# Side-chain swaps in a minibinder against a DUF2247 family protein

The target is a DUF2247 family protein from Actinomycetes.

Target sequence: MSEDLVKFVLPAEFVLSRAAPTPHDLVYGYQRGWLDDEGAVRVAEAALSMGMNLPDAVEELALLLRDDRYRVAELIRAAAEELSASSAALPSENPPRLWLYLALDWVYEHRADFVEPLEVIEMLYADFDYPAEIEGLVRFMPPPPGEPASGSGIEQRWRSYLSRMAEAYSARRSS

Starting binder sequence: LKELTPKERELQAQLFRARDEYFAVFREIIALGGLLKENLTPEIEALHQRAKELHEEAQRLQAMLGGLPAEYFR

Predicted complex (target, then binder):
Amino acid sequence: MSEDLVKFVLPAEFVLSRAAPTPHDLVYGYQRGWLDDEGAVRVAEAALSMGMNLPDAVEELALLLRDDRYRVAELIRAAAEELSASSAALPSENPPRLWLYLALDWVYEHRADFVEPLEVIEMLYADFDYPAEIEGLVRFMPPPPGEPASGSGIEQRWRSYLSRMAEAYSARRSS
Amino acid sequence: LKELTPKERELQAQLFRARDEYFAVFREIIALGGLLKENLTPEIEALHQRAKELHEEAQRLQAMLGGLPAEYFR
């Protein structure tokens, strides 16, 4: 099975309250299943209203009427092709990093609903190809030097990670 | 990087097998919607217990490899 372990859709309201996704972020998030059709339209609408430089397909996505939302998947594929053909990646753009942050923030906010939230972190770690920045949250990895292995140490590092990412993505939203 | 002894290589292999099983159990949990408390059933509870046992085994193996840099655990 080559699919991701963790599969849940993030509400566009939540995503947009935390970040200003770019067209690369939108395409990535939709293709990985973090956004559904409605969410993709909402994120495209936000990008348009913020004056971002949009591929033609993302601009069309932002303008879709409710009855035309069956076209979201085709427009996302077209946007991916446009971005591939024409865009140099911006140095600060990292779609996997954004969606990892949003997923971890969602799990943290809703942790009371999960049987074991720390299990979800471990699955996200694998799904995002073992990112070093969250190793300190992963129970089966050694704790950072001088840090406790206890669950309270992990929770403190989780909050710290979320605070750092929130600050970084907040700055982007105000530009 | 330090060369691993034959015993250390065997423990590392056991650790990675335990982690592979752990993730396989999670695939079953996810297929049943079992990450959320609202969906708990005795079957899902048993899978979470199995995952816990595999995690505890992996922790024990990691402790036997204590002192090694994180690179040996990725």

All structures and outcomes here are computed, not measured, and come from assessing the interface in predicted complexes.

## Step 1: Q62K

Binder Q62, in helix 2, rests against target P142. Following Q62K, how does predicted binding compare with that of the parent sequence, the best design so far?

It is comparable, so the starting design remains the parent. K62 hydrogen-bonds to the backbone of target R139 and M141 and lies against F140 and M141. These bonds may only repay the cost of desolvating and ordering a flexible lysine.

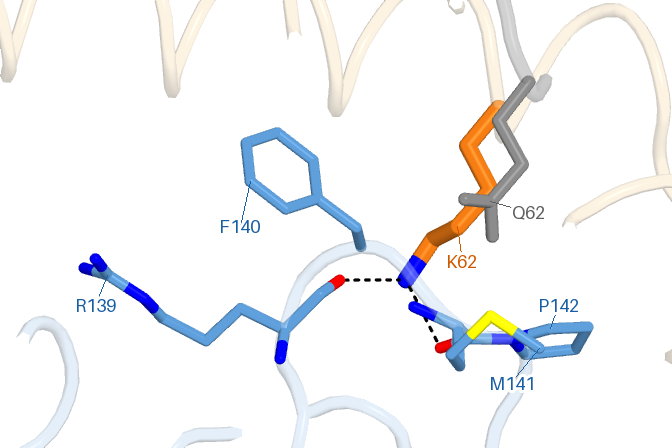
Q62K, with the old side chain in gray, the new one in orange, and target R139, F140, M141 and P142 in blue. Dashes in these pictures mark polar contacts in a single prediction; a bond that most other predictions lack is treated as absent in the text.

## Step 2: R19A

Binder R19, in helix 1, lies against target F140. Does R19A raise, lower or preserve predicted binding?

It lowers it, and the swap is dropped. A19 makes no lasting target contact, and among other shifts, binder F23 loses target L5 and A126. Arginine's long, charged side chain probably covers the aromatic ring of F140 in a way that a methyl group cannot.

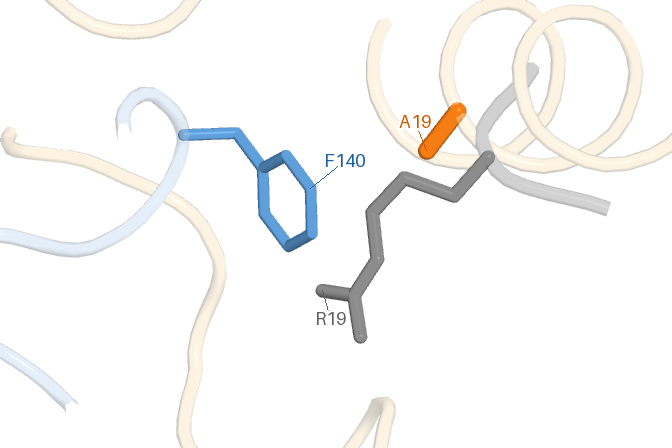
R19A beside target F140.

## Step 3: L36A

Binder L36, in a loop, touches target D113 and F114. Suppose L36A is introduced: what happens to binding?

Little change is predicted, and the parent stays. A36 only grazes target D113 and V115, while binder K37 adds contact with target A112. The leucine side chain appears to contribute little.

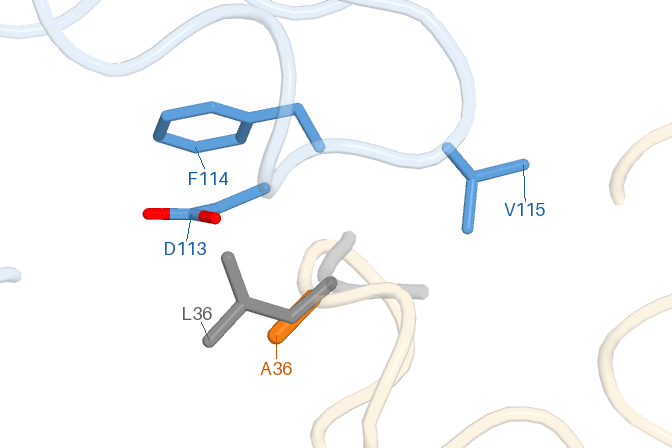
L36A near target D113, F114 and V115.

## Step 4: L36G

L36G removes the side chain that meets target D113 and F114 altogether. How does this change the binder's modelled engagement?

It leaves engagement about the same, so leucine is retained. G36 only brushes target D113, F114 and V115. The loop is probably held by the neighbouring binder residues L35 and K37, whose backbones hydrogen-bond to the target's backbone.

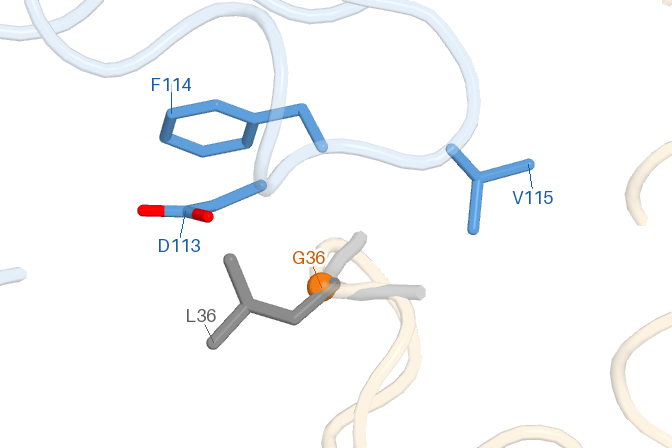
L36G near target D113, F114 and V115.

## Step 5: A51R

Binder A51, in helix 2, scarcely reaches target E119. If A51R is the only difference from the parent sequence, does predicted binding remain the same?

No, it decreases, and alanine stays. R51 forms a salt bridge with target E119 but also sits near the positive charge of target R139. Binder H55 gains a hydrogen bond to target E122, while those from binder H48 to target E119 and binder Y22 to target R139 disappear. Repulsion and the disturbed polar network likely outweigh the gains.

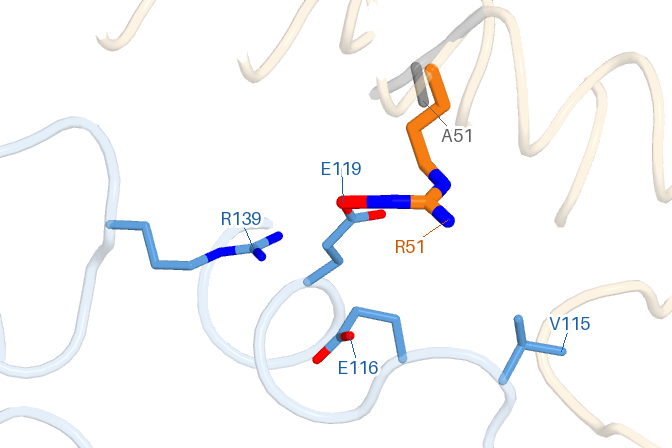
A51R with target V115, E116, E119 and R139.

## Step 6: Q14E

Binder Q14, in helix 1, has no consistent contact with the target. Is Q14E expected to compromise binding?

No, predicted binding is intact, though without a gain the swap is set aside. E14 also stays clear of the target, so its charge is presumably too distant to matter.

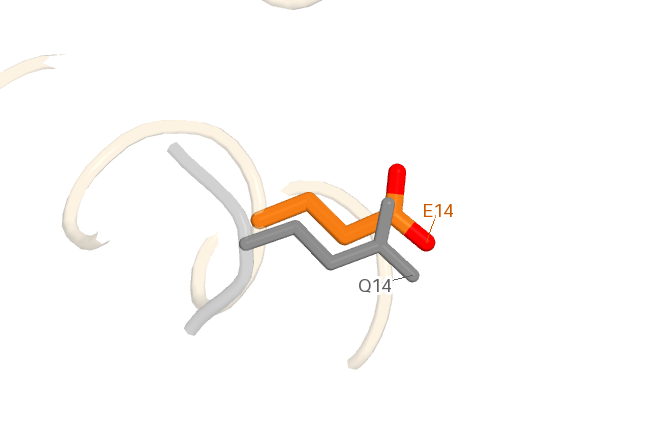
Q14E, with no target residue close enough to be drawn.

## Step 7: L36Y

L36Y puts an aromatic ring where the binder's leucine meets target D113 and F114. How does this variant compare with the parent sequence?

It is predicted to bind comparably, and the parent is unchanged. Y36 touches the same residues, while binder K37 loses its packing against target D113. The site seems to have room for a ring without rewarding it.

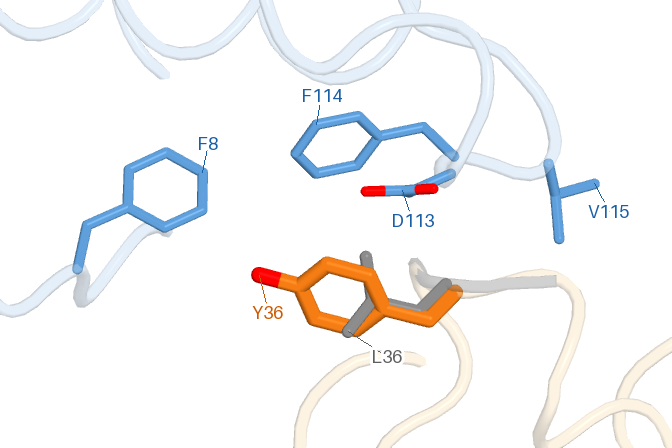
L36Y with target F8, D113, F114 and V115.

## Step 8: L36I

L36I moves the branch point of the side chain lying against target D113 and F114. Does it raise, lower or preserve predicted binding?

It preserves it, and leucine again stays. I36 only skims target D113, F114 and V115, further suggesting that close packing here is dispensable.

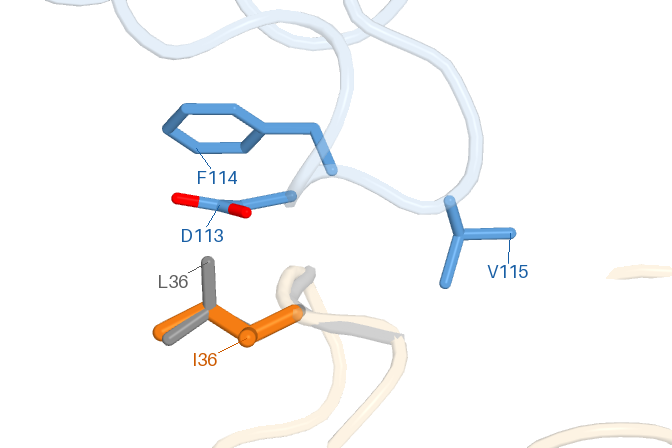
L36I near target D113, F114 and V115.

## Step 9: L36K

Suppose L36K places a positive charge where the binder's leucine touches target D113 and F114. What happens to binding?

The prediction shows little change, so the swap is not kept. K36 rests against both residues but forms no salt bridge with D113. Across the variants tried, this position appears indifferent to both size and added positive charge.

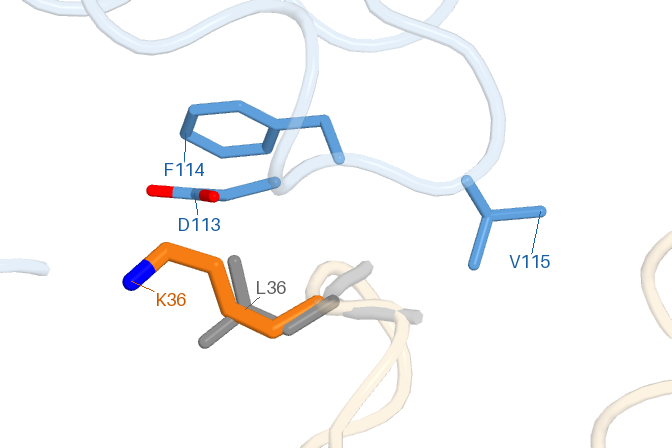
L36K near target D113, F114 and V115.

## Step 10: F26M

Binder F26, in helix 1, presses against target E119 and M123. How does F26M change modelled engagement?

It strengthens engagement, and this variant becomes the parent sequence. M26 touches the same residues, so the contacts alone do not explain the gain. A slim, flexible methionine may fit this helical part of the target more comfortably than a rigid ring.

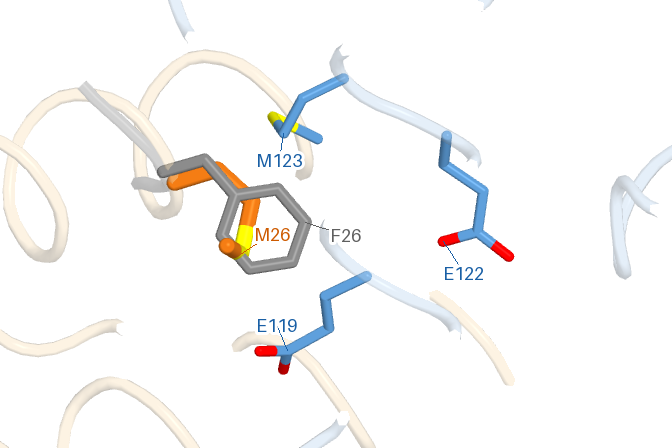
F26M with target E119, E122 and M123.

## Step 11: H55S

In the new parent, binder H55 in helix 2 lies against target R139 and hydrogen-bonds to it. If H55S is the only difference, does predicted binding remain the same?

No, it increases, and the parent sequence now carries F26M/H55S. S55 hardly reaches target R139, while binder Y22 shifts its packing from target E122 to F140. The smaller side chain may relieve crowding around R139, which could be worth more than the lost hydrogen bond.

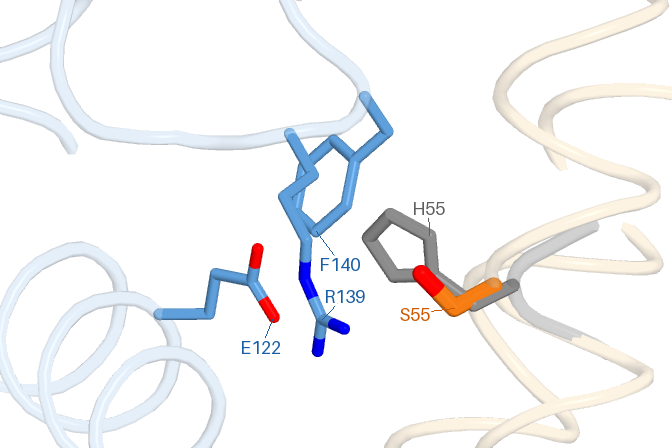
H55S with target E122, R139 and F140.

## Step 12: R74F

R74, the binder's last residue, forms a salt bridge with target E135. Is R74F expected to compromise binding?

No, predicted binding holds about level, and the parent keeps arginine. F74 trades the salt bridge for contact with target Y130 and M141, while binder F23 and L35 lose contact with target E122 and M123, respectively. The new nonpolar packing plausibly balances these losses.

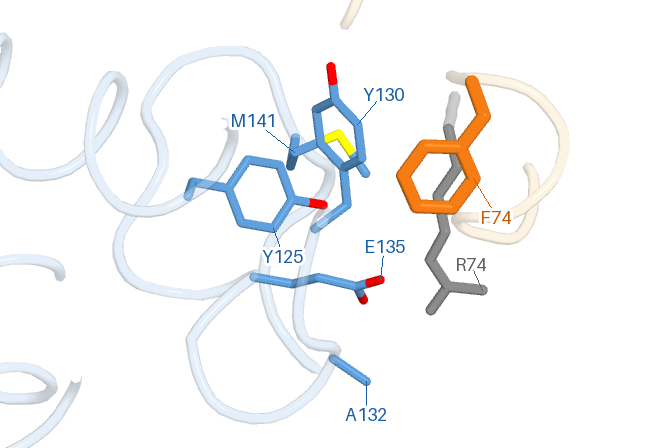
R74F with target Y125, Y130, A132, E135 and M141.

## Step 13: F73Y

Binder F73, in the terminal loop, sits against target M141 and P142. Following F73Y, how does the binder compare with the parent sequence?

It is predicted to bind comparably, so phenylalanine stays. Y73 keeps both contacts, binder R74 gains target Y130 and M141, and binder Y22 loses target F140. The ring probably does the work, with the hydroxyl adding little.

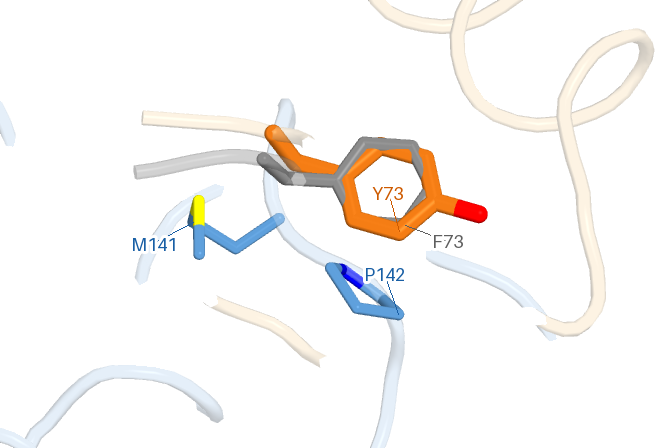
F73Y beside target M141 and P142.

## Step 14: R27P

Binder R27, in helix 1, touches target L5. Suppose R27P is introduced: what happens to binding?

Little change is expected, and the swap is not carried forward. P27 still meets target L5, a contact that binder M26 gains and binder F23 loses. Binder Y22 also regains packing against target E122. A nonpolar surface may be enough here, although proline generally strains a helix and this result does not establish that the fold is equally stable.

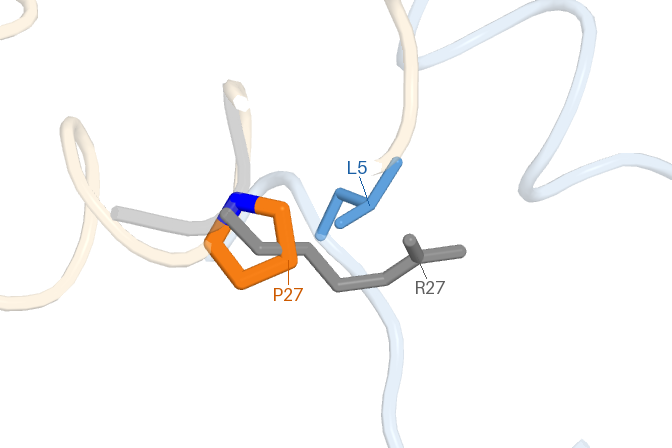
R27P beside target L5.

## Step 15: Q62R

In the parent sequence, binder Q62 rests against target M141 and P142. How does Q62R change modelled engagement?

It leaves engagement essentially unchanged, and glutamine stays. R62 hydrogen-bonds to the backbone of target R139 and M141 and lies along F140, M141 and P142, while binder Y22 loses target F140. As with lysine, the cost of fixing a long, charged side chain may cancel the added bonds.

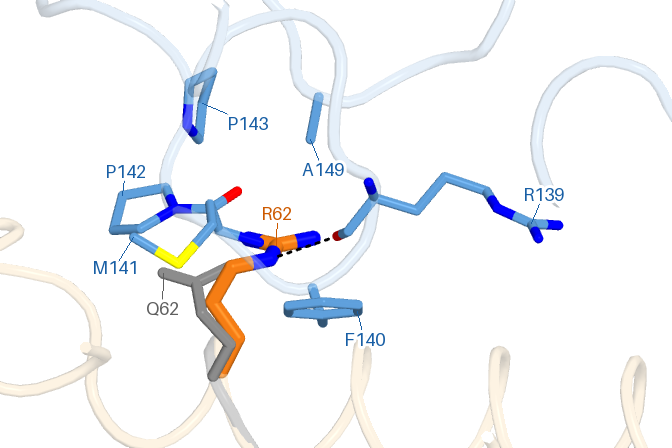
Q62R with target R139, F140, M141, P142, P143 and A149.

## The resulting design

The best design overall carries F26M/H55S and is predicted to bind far better than the start, with a confidently modelled interface.

Final binder sequence: LKELTPKERELQAQLFRARDEYFAVMREIIALGGLLKENLTPEIEALHQRAKELSEEAQRLQAMLGGLPAEYFR

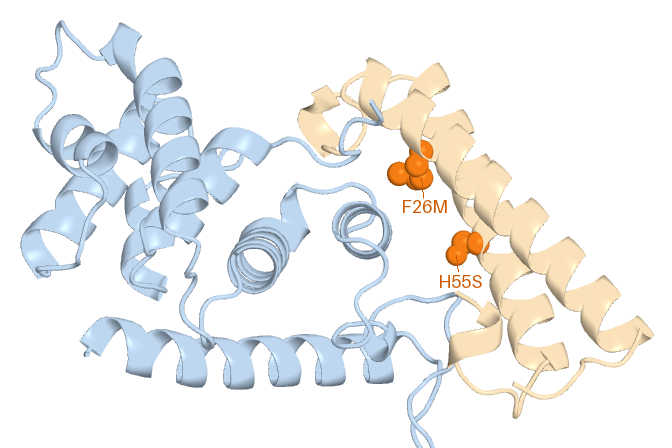
The whole final complex, with the target in pale blue, the binder in pale orange and the side chains changed by F26M/H55S as orange spheres.

## What this target wants from a binder

The predictions favor a largely nonpolar face on binder helix 1, where F23, M26 and I30 together cover target L5, M123 and A126. Flexible methionine is preferred to phenylalanine at 26. At 19, an arginine that reaches target F140 is preferred to alanine.

Beside this patch, binder Y22 hydrogen-bonds to target E122 and R139, and binder H48 to target E119. The predictions favor small binder residues near this network: alanine over arginine at 51, and serine over histidine at 55.

Binder L35 and K37 pair through their backbones with target V115 and D113, while position 36 tolerates every replacement tried. At the binder's tail, either phenylalanine or tyrosine at 73 covers target M141 and P142, and position 74 does about as well with a salt bridge as with aromatic packing. Binder positions 22, 23, 30, 35, 37 and 48 are never swapped, so their roles rest on modelled contacts alone.

The predictions argue against trimming binder R19 to alanine and against crowding target R139 with bulk or positive charge from positions 51 and 55. They also caution against valuing polar contacts for their own sake: new hydrogen bonds at 62 bring no clear gain, and the salt bridge at 51 comes with weaker predicted binding.